The target is a DUF192 domain-containing protein from the Parcubacteria group.

Target sequence: MKWIWIILIMAGMFGFGYLFENKETKIADMQNLAGTYKIRGVPIDIEIADTDKERIKGLSGRKNLEENEGLLFVFDTEGYHGIWMKDMNFNIDIAWLDKNKKIIHIEKNVSPKTYPKVFYAFEEEKPILSLYVLETKSDFFEKANIKVGDLFEF

Starting binder sequence: GWTDEELAAAVEKAKAKGLTPEEAIERIAEEVSFQGNGVKIIAEVYDLTEEEVVLAIRVVNKKQ

Backbone model:
């Protein structure tokens, strides 16, 4: 039963050239979102991670972030998107955003020492779906007074 | 890290040994990540929802 799913997935991949043109256009549109934005009136320079490779890489191996830099993870579908600190060299703030670009969960001052712990978005004790994750240098969310419920237009 | 196939094999082996989802997660914690299908794979093998798997991961995280 499970390897039949693998076969079906592989068969679907042969039609991917067709979809790659559409995804390439969509990826180019997402790359156009990179740049300087404001959240709660505070400027932030956003990089985009919207491919599997970019999302897996994240900020791993990077020496530092500037105070107003952020990495925005853009996922293809809503899901329970976990974040870990594998190969990270500095503390970060993490926000999960829903499909409406509303901040639904925040983790502040997350240390590389937490690896292999995986962080997920929760509302009280229930995990919740996200479409985006924003990672910034630690203390950015406090300085910008960013809270759950805030809208980030990017 | 592990491929999805390697992770699935490890989770199947843990289930075959009678490990709970939490015990399997503890055993393979490095590979249960946002990198891919870890939550989905555990959910499929243990016949759980993805929500239940995330809750199991949270239980493991609190023990550490």
């Amino acid at each position: 039963m499970k390897w039949i799913w693998i076969i079906l997935i592989m068969a679907g991949m042969f039609g991917f050239g067709y979809l790659f043109e559409n995804k390439e256009t969509k990826i180019a549109d997402m790359q156009n979102l990179a740049g300087t934005y404001k959240i709660r009136g505070v400027p932030i320079d956003i990089e985009i991670a919207d491919t599997d490779k970019e999302r897996i890489k994240g900020l791993s191996g990077r020496k530092n972030l500037e105070e107003n830099e952020g990495l925005l993870f853009v996922f293809d579908t809503e899901g329970y998107h976990g974040i870990w600190m594998k190969d990270m060299n500095f503390n970060i703030d993490i926000a999960w955003l829903d499909k409406n670009k509303k901040i639904i969960h925040i983790e502040k001052n997350v240390s590389p020492k937490t690896y292999p712990k995986v962080f997920y978005a929760f509302e009280e004790e229930k995990p919740i779906l996200s479409l985006y994750v924003l990672e910034t240098k630690s203390d950015f969310f406090e300085k910008a007074n960013i809270k759950v419920g805030d809208l980030f237009e990017f | 890290g592990w491929t999805d196939e390697e992770l699935a094999a490890a989770v199947e082996k843990a289930k075959a040994k009678g490990l709970t989802p939490e015990e399997a997660i503890e055993r393979i914690a490095e590979e249960v990540s946002f990198q891919g299908n870890g939550v989905k794979i555990i959910a499929e093998v243990y016949d759980l929802t993805e929500e239940e798997v995330v809750l199991a991961i949270r239980v493991v995280n609190k023990k550490q």

All structures and outcomes described here are computed predictions, and none has been measured in an experiment.

## Design 1: N61Q

In the starting binder, the first reference, N61 of helix 4 rests against target K117 and hydrogen-bonds to the backbone of target V118. What does the longer amide of N61Q do?

Prediction: Predicted affinity increases. Q61 keeps both interactions and also packs against V118, although binder V54 loses touch with target F122. The extra methylene probably adds packing while preserving the hydrogen bond. This design becomes the reference.

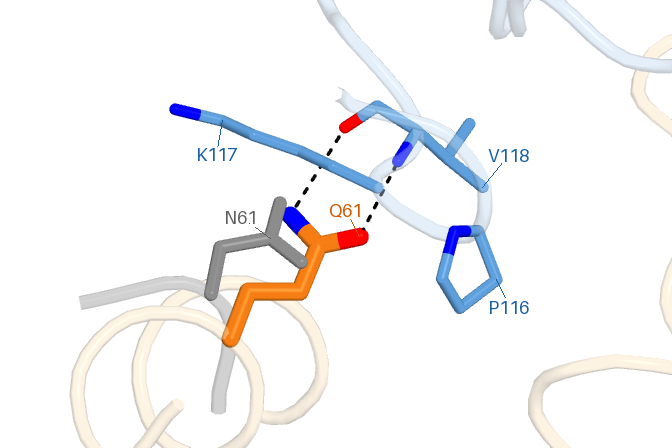
N61Q beside target P116, K117 and V118, with the old side chain gray, the new one orange and target residues blue. Throughout, dashed lines are the polar contacts of just the one model drawn; only those that persist from model to model count as bonds in the text.

## Design 2: E51Y

Binder E51, in helix 4, lies against target Y80, K126 and P127. How does an aromatic ring fare here?

Prediction: Predicted affinity stays about level. Y51 retains Y80 and P127 but loses K126. Elsewhere, binder Q35 hydrogen-bonds to target W84 and binder K62 forms a salt bridge with target E125, with no net benefit. The reference stands.

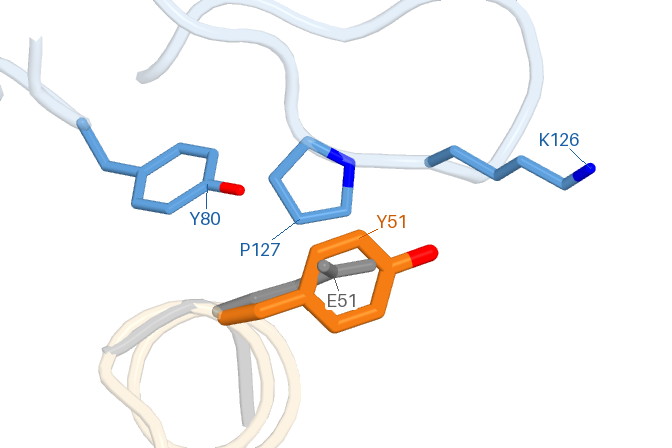
E51Y with target Y80, K126 and P127, the old binder laid onto the new pose.

## Design 3: R58H

In helix 4, binder R58 packs against target F122 and forms a salt bridge with target E125. What follows from shortening it to histidine?

Prediction: Modelled binding is essentially unchanged, and R58 stays. H58 still meets F122 but makes no salt bridge, suggesting that this charge pair contributes little.

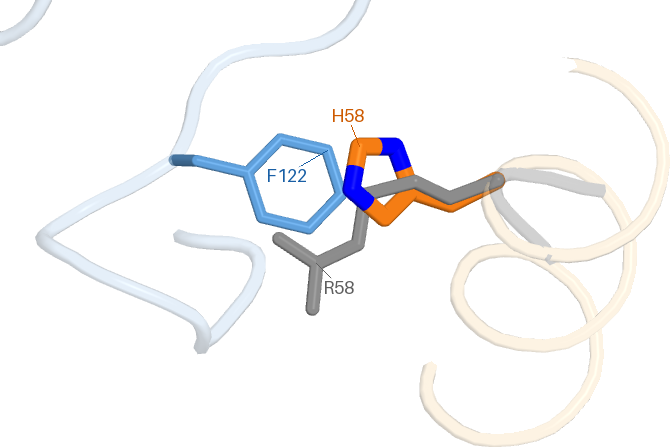
R58H with target F122, the old binder laid onto the new pose.

## Design 4: E30P

In the reference, E30 of helix 2 touches target P116. What happens with a rigid, uncharged proline?

Prediction: The change has no clear effect on predicted affinity and is dropped. P30 also touches P116, so this contact apparently needs no carboxylate.

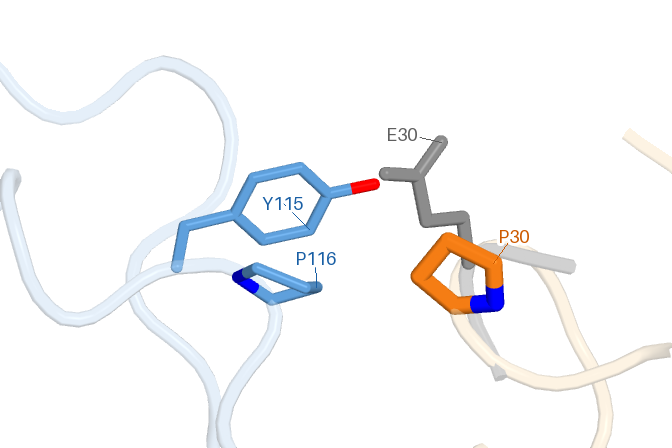
E30P near target Y115 and P116.

## Design 5: R58K

Binder R58 contacts target F122 and E125. Does it matter if lysine supplies the positive charge?

Prediction: Predicted affinity holds steady. K58 keeps the packing and the salt bridge, and binder V54 regains target F122. The two long, basic side chains seem interchangeable, and the reference remains.

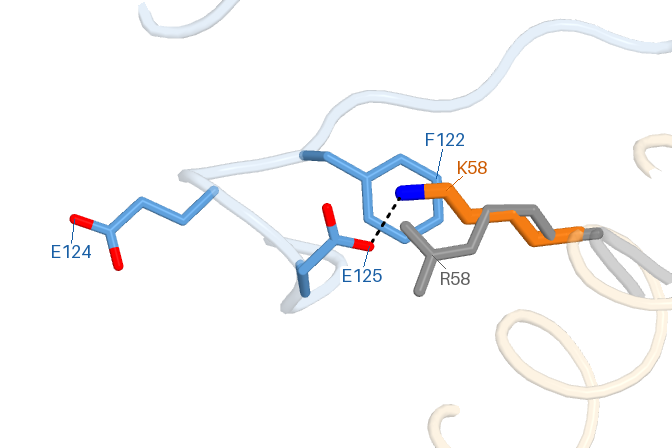
R58K among target F122, E124 and E125.

## Design 6: E30Q

E30Q replaces the binder's acid next to target P116 with an amide of similar size. How does binding respond?

Prediction: Computed binding is much the same, although Q30 has no lasting contact with the target. The position probably contributes little, and E30 is retained.

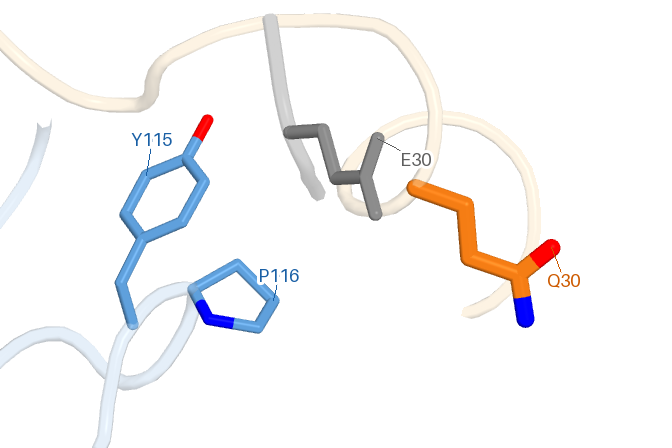
E30Q near target Y115 and P116.

## Design 7: L55I

Binder L55, in helix 4, leans on target P127. What is the effect of moving its branch closer to the backbone?

Prediction: Predicted affinity barely moves, so L55 stays. I55 still meets P127, which seems to accept either hydrophobic shape. Binder V54 gains target F122, binder R58 hydrogen-bonds to the target E124 backbone, and binder K62 pairs with target E125, all without evident benefit.

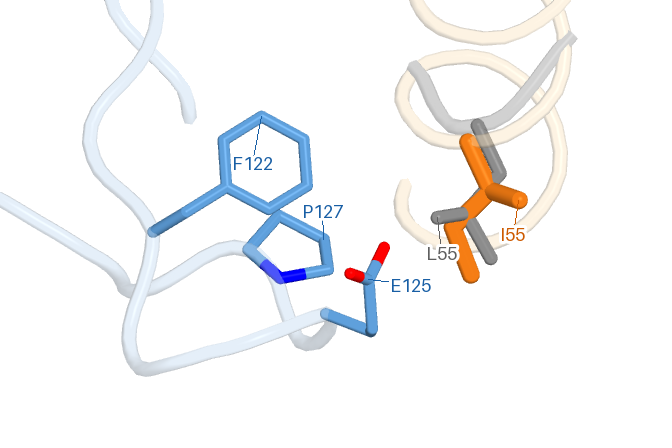
L55I with target F122, E125 and P127.

## Design 8: A29L

A29, in binder helix 2, only grazes target W84. What does a larger hydrophobic side chain do?

Prediction: The design is predicted to bind about as well as the reference and is set aside. L29 merely brushes target W84 and P116, probably sitting too far away to pack firmly.

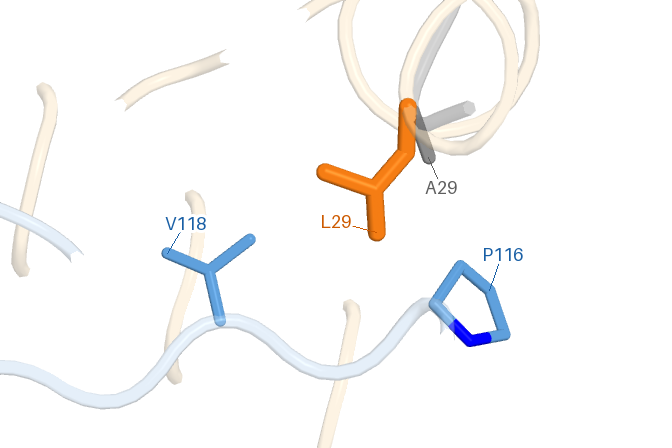
A29L near target P116 and V118.

## Design 9: V32I

Binder V32 sits in a loop, in faint contact with target W84. Does one more carbon matter?

Prediction: No real change in affinity is predicted, and V32 remains. I32 is likewise marginal to W84, so it presumably buries little extra surface. Binder Q35 gains a hydrogen bond to W84.

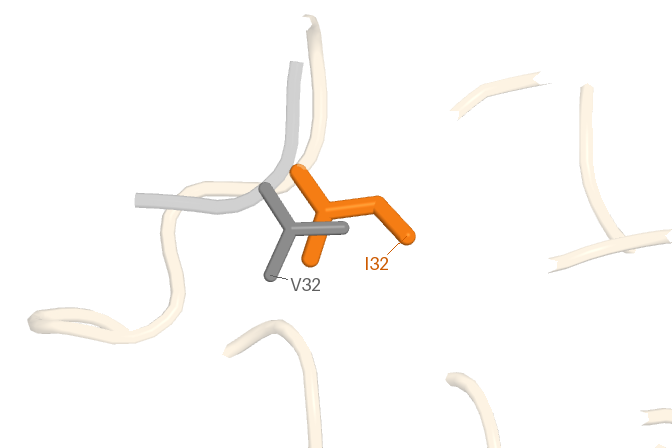
V32I, the old binder laid onto the new pose, with no target residue close enough to draw.

## Design 10: Q61W

Binder Q61 packs against target K117 and V118 and hydrogen-bonds to the V118 backbone. How does tryptophan compare?

Prediction: Q61W is predicted to diminish binding and is discarded. W61 lies against target P116 and K117, both interactions with V118 vanish, and the pose shifts. Binder K62 gains a salt bridge with target E125. The rigid indole probably cannot reach the backbone as either amide does.

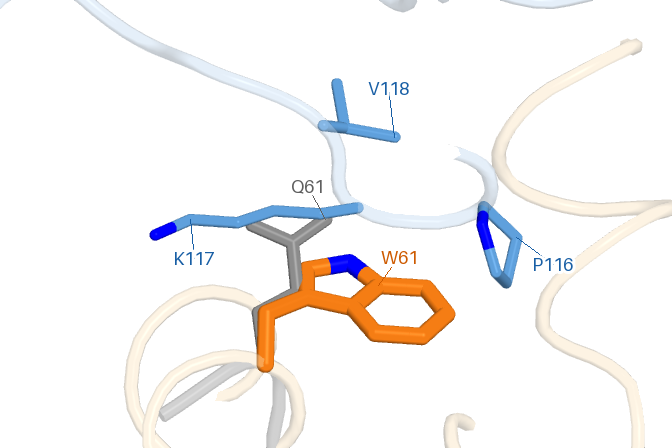
Q61W with target P116, K117 and V118, the old binder laid onto the new pose.

## Design 11: E51W

Binder E51 touches target Y80, K126 and P127. What happens with the largest aromatic side chain?

Prediction: Predicted affinity decreases, so E51 is kept. W51 contacts Y80 and P127, just as the tolerated tyrosine does, so the contacts alone do not explain the drop. The indole may be too bulky.

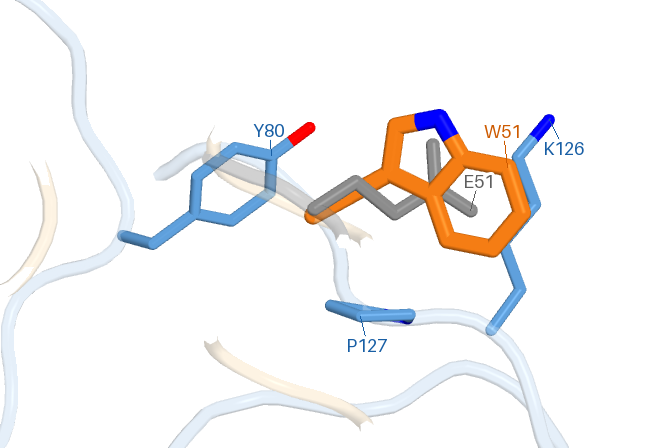
E51W beside target Y80, K126 and P127.

## Design 12: E50D

In helix 4, binder E50 rests on target Y80. What comes of keeping the charge but removing a methylene?

Prediction: Predicted affinity decreases sharply, and the reference stands. The binder has no reliable modelled pose, so its contacts cannot be read. Glutamate's reach toward Y80 or its greater helix propensity may matter, but both explanations are tentative.

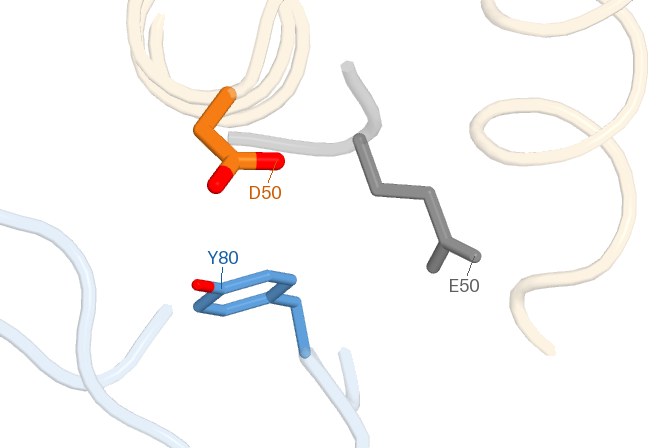
E50D with target Y80, the variant laid onto the earlier design's pose.

## Design 13: V54M

Binder V54, in helix 4, nestles among target Y80, Y120 and P127. How does a longer, flexible methionine fare?

Prediction: This change is predicted to diminish binding and is not kept. M54 adds target F122 to those partners, and binder R58 hydrogen-bonds to the target E124 backbone, but the pose shifts and binder L55 loses P127. Methionine likely overfills the space and displaces the helix.

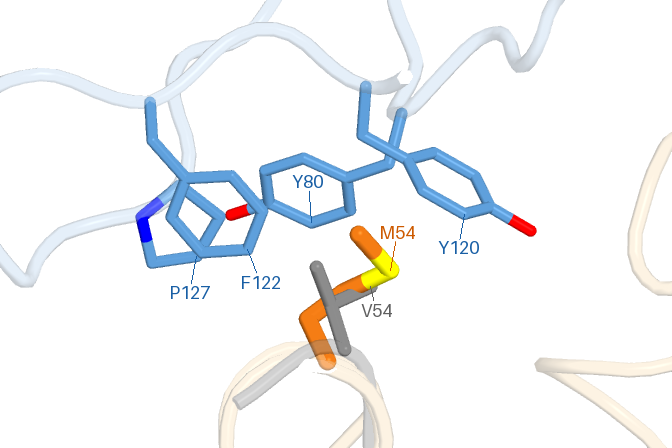
V54M among target Y80, Y120, F122 and P127, the old binder laid onto the new pose.

## Design 14: F34P

In the reference, binder loop residue F34 packs against target I56. What does proline do in its place?

Prediction: F34P is predicted to boost binding greatly. P34 settles against target G82, I83, W84 and V118. Neighbouring binder Q35 now packs on target F75 and hydrogen-bonds to the G82 backbone. The compact ring probably fits this patch while holding the loop in a shape that presents Q35. This design becomes the reference.

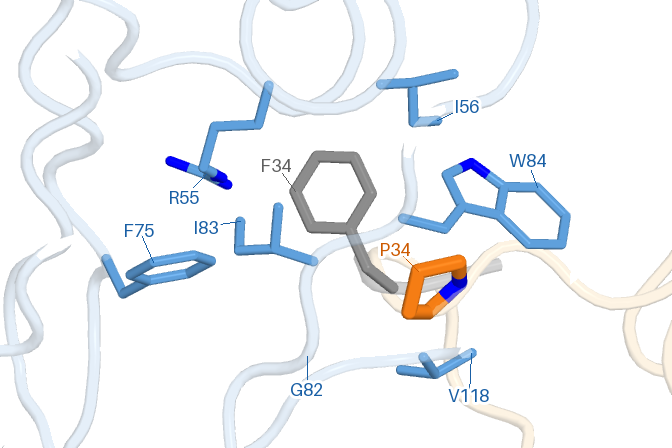
F34P with target R55, I56, F75, G82, I83, W84 and V118.

## Design 15: V39L

V39, in binder helix 3, scarcely reaches target Y120. What results from lengthening it to leucine?

Prediction: Predicted affinity increases. L39 packs against both target Y80 and Y120, likely filling hydrophobic space beyond valine's reach. The change joins N61Q and F34P in the new reference.

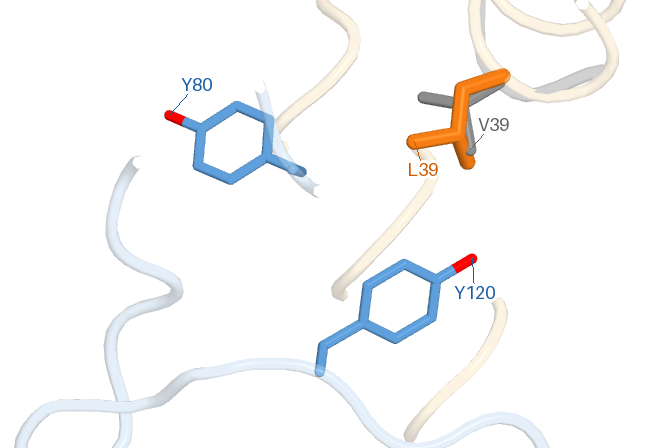
V39L beside target Y80 and Y120.

## Design 16: R58H

Binder R58 still packs against target F122 and pairs with target E125. How does histidine fare alongside P34 and L39?

Prediction: Predicted affinity is about the same, and R58 stays. H58 keeps F122 without the salt bridge, again suggesting that the charge pair is dispensable.

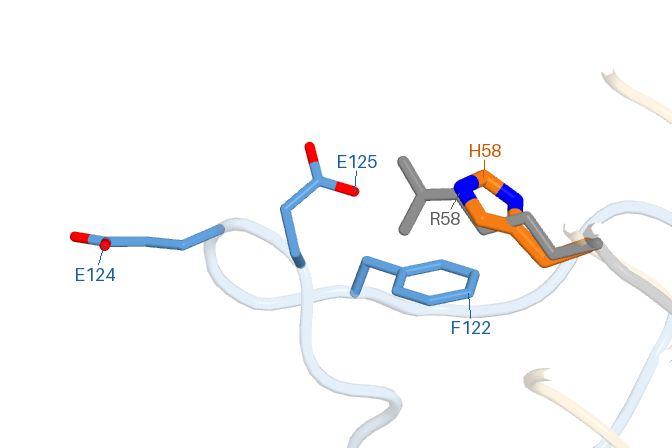
R58H with target F122, E124 and E125.

## What the predictions favor

The best design carries F34P, V39L and N61Q. It is predicted to bind far more strongly than the starting binder, with a confidently modelled interface.

Final binder sequence: GWTDEELAAAVEKAKAKGLTPEEAIERIAEEVSPQGNGLKIIAEVYDLTEEEVVLAIRVVQKKQ

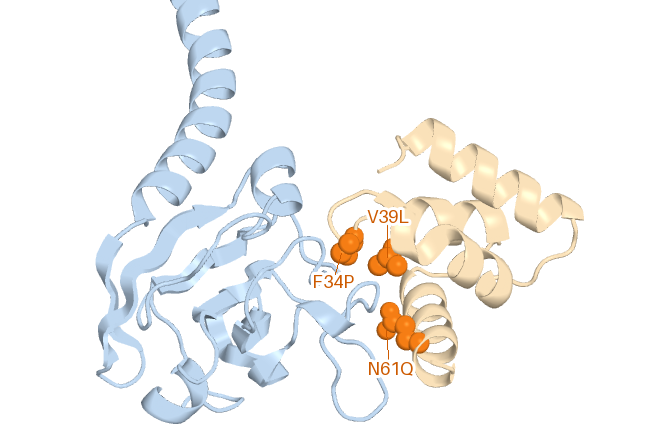
The final complex, with the target pale blue, the binder pale orange and side chains that differ from the start as orange spheres.

The predictions favor a close fit to the target patch formed by Y80, Y120, F122 and P127. Leucine at binder position 39 reaches the two tyrosines, and a compact valine at 54 sits among all four residues. Binder I57 adds packing on target Y120, while leucine or isoleucine at 55 covers target P127. Glutamate is favored at binder position 50, against Y80.

In the binder loop, the largest predicted gain comes from proline at 34, against target G82, I83, W84 and V118. Beside it, binder Q35 contacts target R55, I56 and F75 and hydrogen-bonds to the G82 backbone. At binder position 61, glutamine is favored, combining packing with a hydrogen bond to the target V118 backbone.

Binder positions 29, 30 and 32 tolerate the changes tried, and 58 accepts arginine, lysine or histidine against target F122. The predictions argue against tryptophan at 51 or 61, methionine at 54 and especially aspartate at 50. Extra salt bridges to target E125 bring no evident gain.